Tuning a nanobody against a MaoC-like domain-containing protein

The target, a MaoC-like domain-containing protein from Chloroflexota: MTSYQPRGLHYEDFEIGYSMKTIGRTITETDIVNFAGLSGDFNRIHTDAVYAAKDSFGQRVAHGMLVQSIATGLAVQSGIMEGTVLAFRELTCKFSLPIFIGDTVHVELEVIDKKLFRRLGGGNIVIKYAVMNQDEKAVQRGEWVMLIKSRE

The starting nanobody: EVQLLESGGGEVQPGGSLRLSCAASGFTLGNYESSWYRQAPGKQREWVSVIFDDGFTLYAESVKGRFTISRDNAKNTLYLQMSSLRAEDTAVYYCTSIVHRGPSLGDYREYWGQGTLVTVKP

A model of the two together, with the target as the first chain:
Amino acid sequence: MTSYQPRGLHYEDFEIGYSMKTIGRTITETDIVNFAGLSGDFNRIHTDAVYAAKDSFGQRVAHGMLVQSIATGLAVQSGIMEGTVLAFRELTCKFSLPIFIGDTVHVELEVIDKKLFRRLGGGNIVIKYAVMNQDEKAVQRGEWVMLIKSRE
Amino acid sequence: EVQLLESGGGEVQPGGSLRLSCAASGFTLGNYESSWYRQAPGKQREWVSVIFDDGFTLYAESVKGRFTISRDNAKNTLYLQMSSLRAEDTAVYYCTSIVHRGPSLGDYREYWGQGTLVTVKP
């Protein structure tokens, strides 16, 4: 190919059981500071090192929503949704372990269900996901439901 | 005292099946996430599968479709049903659990069993 070709999968390409693992990304102090500024969530456990050192975490902890946002970004960077996402319909998340400055995350995901909605020009793809840390432990997990463009 | 004890390892032919068990004591297994890891000779330990308190499961790509993690809460026991076994599945298999000690997600202990050897003959 000599021109740009979006690599996004269409509704029909997502078979139940399709799975993949994203590249990793290290969570930095800059990420936390920027997310606090963007979101307005300046809770001291994220932003005050002296306070966080005395808290049960023992150091500043990344916002749960920052990690979730990074997780969706990693999935997008893989290219599987490039040019084919119509809407992010549903998100569920259970938080299992903290993420600290310097931890590295990646996403493991699997398609577990799908349903076509022709009137919407696509269908729902139900994705079971887990955000894994550098020790292969899930820190967040749940389901994403993405409305994905049909080839029709 | 918290203990995890694996059993069910042994020798098997390629294409065969084994069921590993991990008996837990000193805590209620069903309240926490539990995992299987494996380590082949000369290789890094690798994650195999996890089951969470709500029954949510994940599998490493290398075992997906061939292995099934499950839990029997009445027996306080974790299982790994292995099928379509291959030579590359030869390893010591470890069960683990993450036990949270309070409301903070950072306040937990990770427990490991001593492992059970699975040998798939070449």
């Amino acid at each position: 190919m000599t021109s740009y070709q979006p690599r996004g999968l269409h509704y029909e390409d997502f078979e139940i059981g399709y799975s993949m693992k994203t590249i990793g990304r290290t969570i930095t102090e800059t990420d936390i500071v920027n997310f606090a500024g963007l979101s307005g969530d300046f809770n001291r456990i994220h932003t005050d090192a002296v306070y966080a050192a005395k808290d049960s975490f023992g150091q500043r902890v990344a916002h749960g929503m920052l990690v979730q946002s990074i997780a969706t970004g990693l999935a997008v960077q893989s290219g599987i949704m490039e040019g084919t996402v119509l809407a992010f319909r549903e998100l569920t998340c259970k938080f299992s372990l903290p993420i600290f400055i310097g931890d590295t995350v990646h996403v493991e995901l699997e398609v577990i269900d799908k349903k076509l909605f022709r009137r919407l020009g696509g269908g729902n793809i139900v994705i079971k996901y887990a955000v894994m840390n550098q020790d292969e432990k899930a820190v967040q997990r749940g389901e994403w439901v993405m409305l994905i463009k049909s080839r029709e | 005292e918290v203990q995890l004890l694996e059993s069910g390892g042994g020798e098997v032919q390629p294409g065969g099946s084994l069921r590993l068990s991990c008996a837990a004591s000193g805590f209620t297994l069903g309240n926490y996430e539990s995992s299987w890891y494996r380590q082949a000779p000369g290789k890094q330990r690798e994650w195999v599968s996890v089951i969470f308190d709500d029954g949510f499961t994940l599998y490493a790509e290398s075992v997906k479709g061939r292995f099934t993690i499950s839990r029997d809460n009445a027996k306080n026991t974790l299982y790994l049903q292995m099928s379509s076994l291959r030579a590359e599945d030869t390893a010591v298999y470890y069960c683990t659990s993450i036990v949270h000690r309070g409301p903070s997600l950072g306040d937990y202990r990770e427990y490991w069993g001593q492992g059970t050897l699975v040998t798939v003959k070449p």

The site spans several target strands and neighboring loops. At the start, the binder's CDR2 loop meets the target's basic K94, K128 and R141, while CDR3 lies against target F95, S96, L97 and K137. Numbering is sequential along each chain, not an antibody scheme. All structures and binding effects here are computed rather than measured, so read them as predictions.

How does the binder mutant E33→R + Y108→R compare with the starting design?

Prediction: It probably performs far worse. Binder E33 originally grazes target S96 and A138, and binder Y108 rests on target L97. The mutant has no reliably modeled binding position. Added positive charge may be unwelcome beside so many basic target residues, and losing the ring may also hurt.

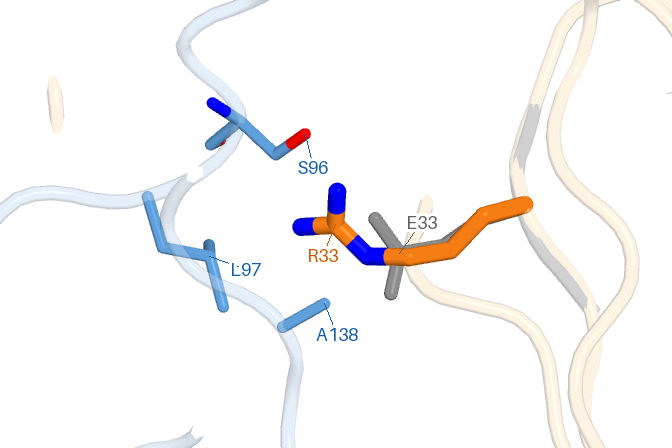
E33→R is overlaid on the earlier pose, with the old side chain gray, the new one orange and target S96, L97 and A138 blue. Dashes in these pictures mark polar contacts in a single prediction; the text counts only contacts that most of the models share.

Imagine the starting design with only F56→W + S104→L. How would its affinity compare?

Prediction: Much higher affinity is expected. In CDR2, F56 lies against target K128, R141 and G142, whereas W56 covers target E110, K128, Y129 and A130 and hydrogen bonds to that glutamate. Tryptophan's broader ring and NH donor plausibly suit this patch. In CDR3, L104 gives up serine's hydrogen bond to target S56, so W56 seems the likelier contributor, though it is not tested alone. Both changes are carried forward.

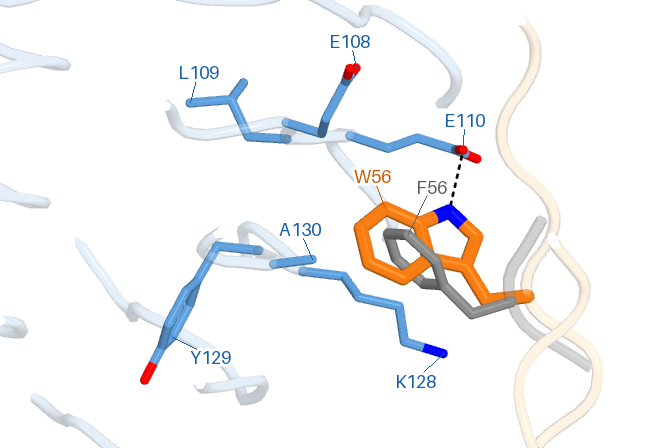
F56→W appears by target E110, K128, Y129 and A130, with the old binder overlaid on the new pose.

What happens to predicted affinity when the best design so far takes F52→P + D54→A?

Prediction: It falls sharply. Binder F52 sits against target A138 and R141, and binder D54 forms salt bridges with target K128 and R141. With the ring and the charge gone, no convincing complex emerges. Proline may also distort CDR2. Neither change is kept.

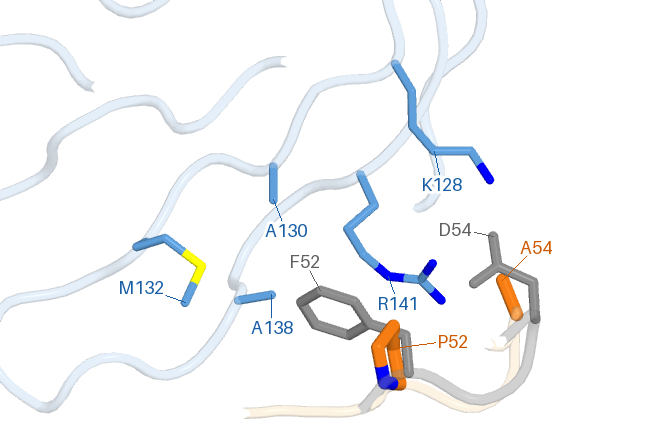
F52→P + D54→A is overlaid on the earlier pose near target K128, A138 and R141.

What does E33→Q + L104→S do to affinity for the target?

Prediction: It raises the modeled affinity. In CDR1, Q33 keeps glutamate's hydrogen bond to the backbone of target A138 and now also nestles against that residue. Binder S104 regains its hydrogen bond to target S56. Elsewhere, binder F52 picks up target A130, and binder I98 picks up target L97. The neutral amide, the restored serine or both could be responsible. This becomes the best design so far.

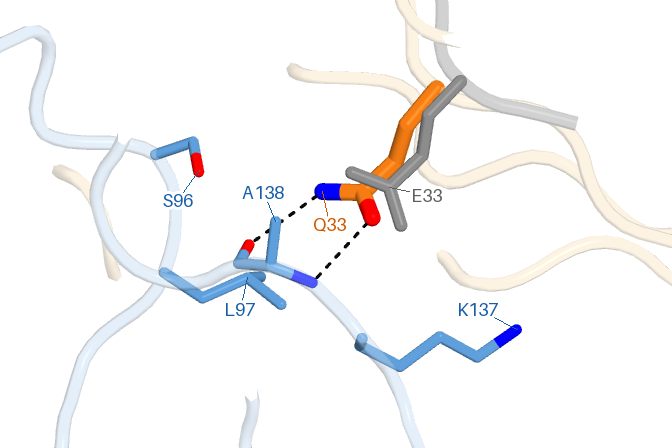
E33→Q is shown with target S96, L97, K137 and A138.

Which direction does binding move with F52→E + W56→F?

Prediction: Steeply downward in the model. Binder E52 gains a salt bridge to target R141 and a hydrogen bond to target S96, but loses the ring's contact with target A130 and A138. Binder F56 loses tryptophan's hold on target E110 and Y129. The new polar contacts apparently cannot repay these losses, and the mutant is dropped.

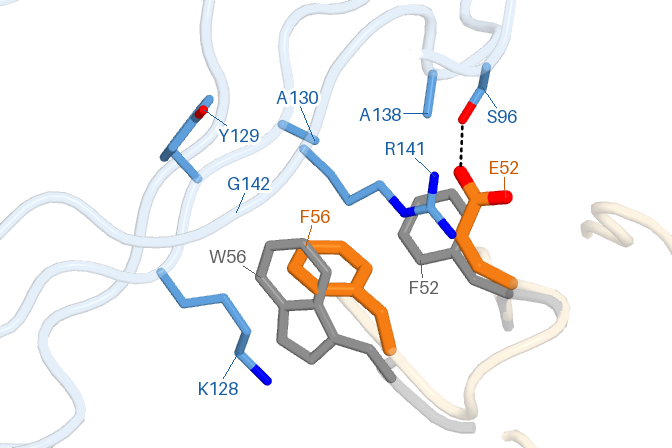
F52→E + W56→F appears by target S96, K128, A130 and R141, with the old binder overlaid on the new pose.

How does L58→H + I98→F fare against the best design so far?

Prediction: It probably falls far short. In CDR2, L58 touches target E108 and M132, while H58 hydrogen bonds to the glutamate and leaves the methionine. In CDR3, F98 meets target L97 and K137 just as isoleucine does, but framework Y37 loses its hydrogen bond to the backbone of target D135. Lost nonpolar contact or crowding by the larger ring could explain the result. Both changes are discarded.

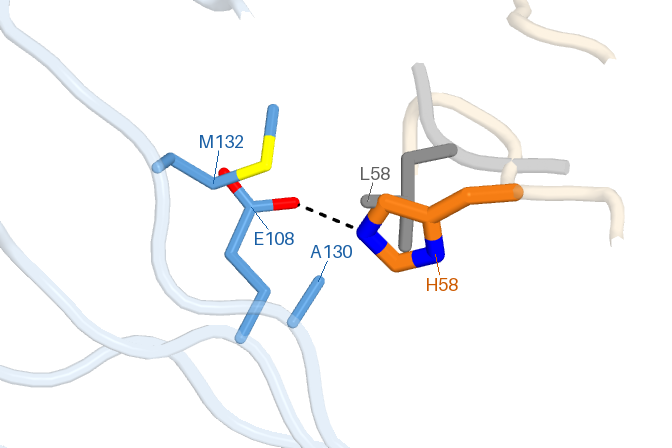
L58→H is shown with target E108, A130 and M132.

Suppose the only changes are F52→Y + I98→T. How would affinity compare?

Prediction: Far lower affinity is expected. Beforehand, binder F52 contacts target A130, A138 and R141, and binder I98 contacts target L97 and K137. The mutant cannot be placed with confidence. Tyrosine's hydroxyl may fit poorly near the alanines, and threonine offers less hydrophobic surface. The binder keeps F52 and I98.

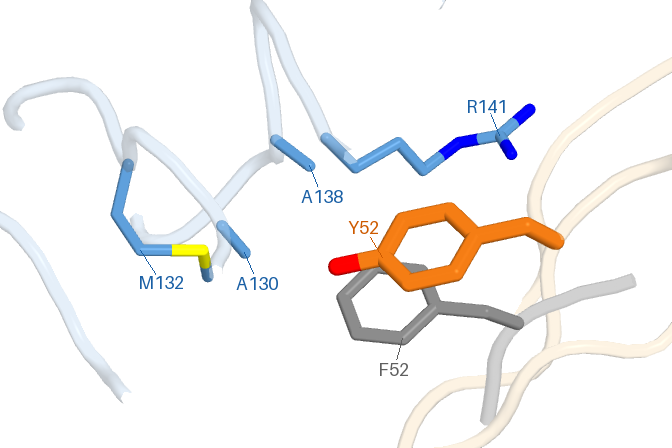
F52→Y is shown with target A130, M132, A138 and R141.

How does predicted affinity respond to S35→N + W56→S?

Prediction: It drops a long way. Binder S56 only brushes target R141, abandoning the patch that tryptophan covers and the hydrogen bond to target E110. CDR1 position 35 merely trades a faint contact with target K137 for one with target E136. The missing ring is the likelier cause, and neither change stays.

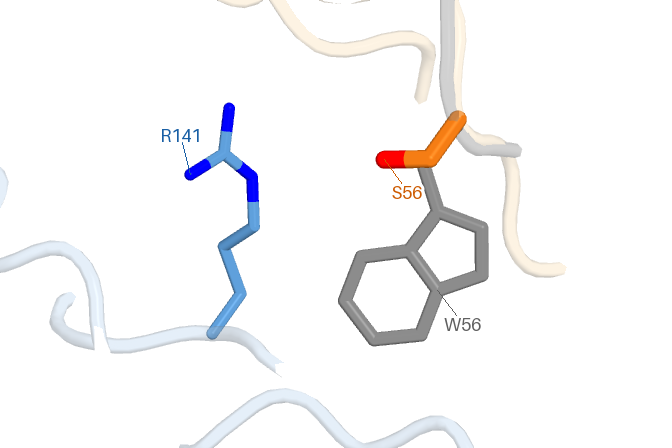
W56→S appears by target R141, with the old binder overlaid on the new pose.

What does W56→D + T96→H do to affinity?

Prediction: It greatly reduces the computed affinity. Binder D56 forms a salt bridge with target K128 but no longer reaches target E110, Y129 or A130. In CDR3, H96 leans on target K137 without threonine's hydrogen bond to it. An added charge pair seems a poor exchange for broad coverage and well-placed hydrogen bonds. The mutant is set aside.

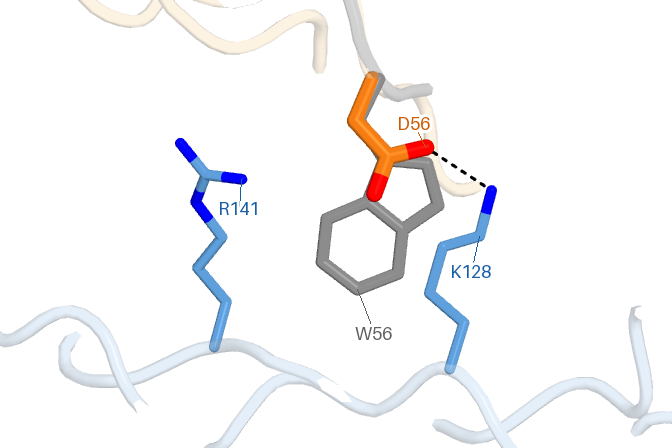
W56→D appears by target K128 and R141, with the old binder overlaid on the new pose.

Which way does binding move with L105→I + E110→D in the binder's CDR3?

Prediction: Upward, as modeled. Binder L105 contacts target F57, F95 and S96, and I105 extends that reach to target L97 and P98. Binder D110 preserves the salt bridge to target K137 with a shorter side chain. Isoleucine's branching may fit this largely nonpolar patch better, and aspartate may have less flexibility to lose on binding, but their effects are not separated. Both join the best design so far.

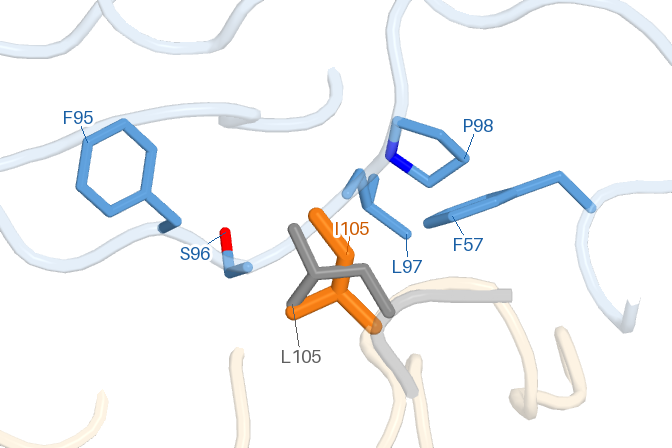
L105→I is shown with target F57, F95, S96, L97 and P98.

How does Q33→Y + G106→Y measure up to the best design so far?

Prediction: It probably underperforms. Binder Y33 retains glutamine's contacts with target A138. In CDR3, Y106 presses against target I45, F57, V61 and P98, where glycine only skims F57 and P98. However, binder I105 loses target F57, and binder L58 loses target M132. The contacts do not clearly explain the decline, though the loop may need glycine's flexibility. Neither change is adopted.

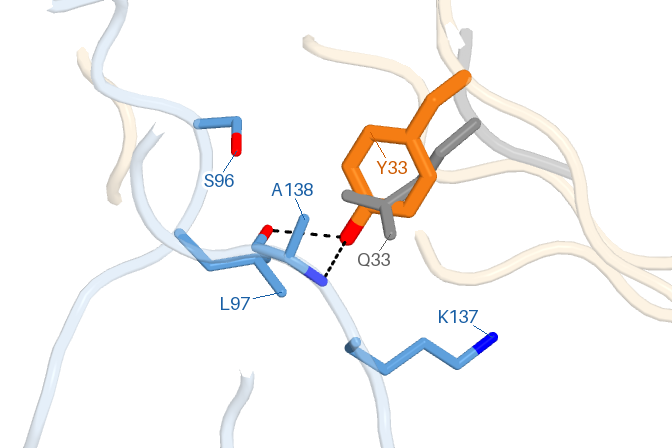
Q33→Y is shown with target S96, L97, K137 and A138.

Picture a version that differs only by Q33→R + W56→F. Where would its affinity stand?

Prediction: Much lower, by computation. Binder Q33 hydrogen bonds to the backbone of target A138, and binder W56 by now spans target L109, E110, K128, Y129 and A130. Replacing both leaves no trustworthy complex. The earlier mutant with R33 behaves the same way, which suggests that a long, positive side chain is a poor fit there. This mutant is also dropped.

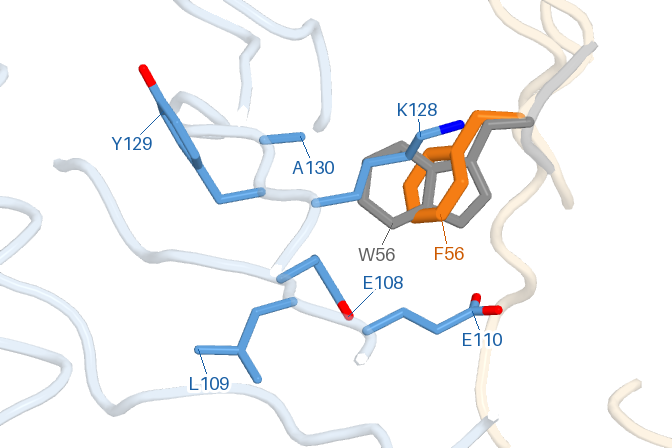
W56→F is overlaid on the earlier pose near target L109, E110, K128, Y129 and A130.

What shift in predicted affinity follows W56→F + R101→P?

Prediction: It falls. Binder F56 still touches target E110 and K128, but lacks the hydrogen bond and the contact with target L109, Y129 and A130. CDR3 position 101 makes no consistent target contact before or after. That points toward the smaller ring, although proline could alter the loop. The best design so far stands.

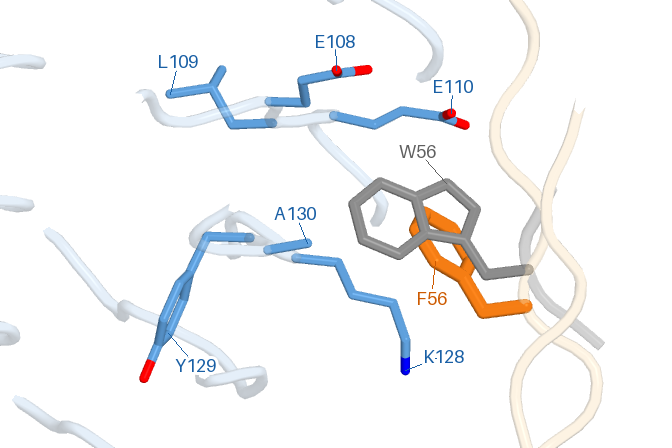
W56→F is shown with target L109, E110, K128, Y129 and A130.

And what does D53→N + I98→Q do to affinity?

Prediction: It cuts the expected affinity substantially. In CDR2, D53 forms salt bridges with target K94 and R141, while neutral N53 only hydrogen bonds to R141. Binder Q98 stays against target L97 and K137, but binder T96 loses its hydrogen bond to that lysine. Weaker charge pairing and a polar group in a nonpolar spot may both contribute. Neither change is retained.

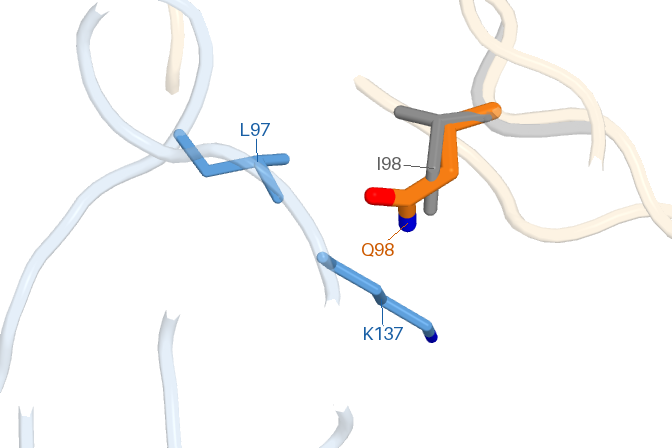
I98→Q is shown with target L97 and K137.

In which direction does D53→Q + W56→Y move binding?

Prediction: Far downward in the model. Glutamine removes the charge that binder D53 offers target K94 and R141, and tyrosine may not reproduce tryptophan's shape or its hydrogen bond to target E110. No dependable binding position emerges to check either idea, and the mutant is not kept.

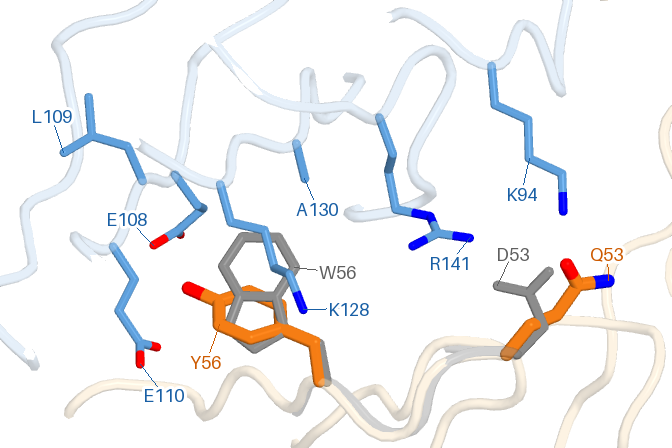
D53→Q + W56→Y is overlaid on the earlier pose near target K94, E110, K128 and R141.

Which design comes out best overall?

It carries E33→Q + F56→W + L105→I + E110→D, with binder position 104 back at serine. It is predicted to bind far better than the start, through a confidently modeled interface.

Its sequence: EVQLLESGGGEVQPGGSLRLSCAASGFTLGNYQSSWYRQAPGKQREWVSVIFDDGWTLYAESVKGRFTISRDNAKNTLYLQMSSLRAEDTAVYYCTSIVHRGPSIGDYRDYWGQGTLVTVKP

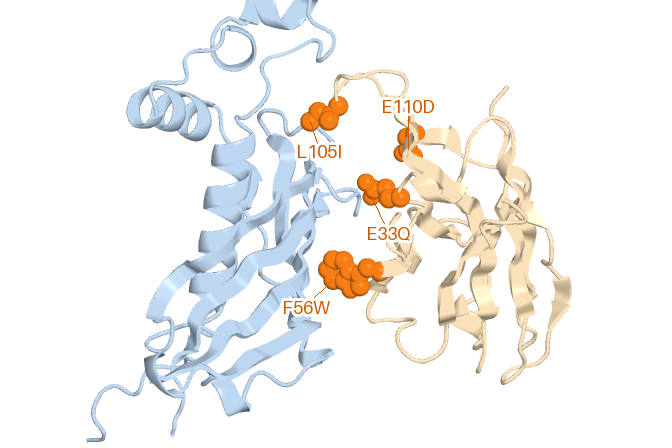
The whole final complex shows the target pale blue and the binder pale orange, with side chains that differ from the start as orange spheres.

What does this target want from a binder?

Because the changes come in pairs, preferences at single positions are inferences. In CDR2, the predictions favor tryptophan at 56 to cover the strands and hydrogen bond to target E110, phenylalanine at 52 against target A138 and R141, and leucine at 58 by target M132. They also favor acidic side chains at binder 53 and 54, facing target K94, K128 and R141.

In CDR3, they favor hydrophobic I98, I105 and Y108 around target L97. Target K137 is best met by an acid at binder 110 and hydrogen bonds from binder Y37 and T96, while binder Q33 engages the backbone of target A138.

The predictions argue against arginine at binder 33, smaller side chains at 56, neutralizing the CDR2 aspartates, and polar or bulkier replacements at 52 and 98. A new salt bridge or extra aromatic contact does not appear to pay when existing packing is lost along with it.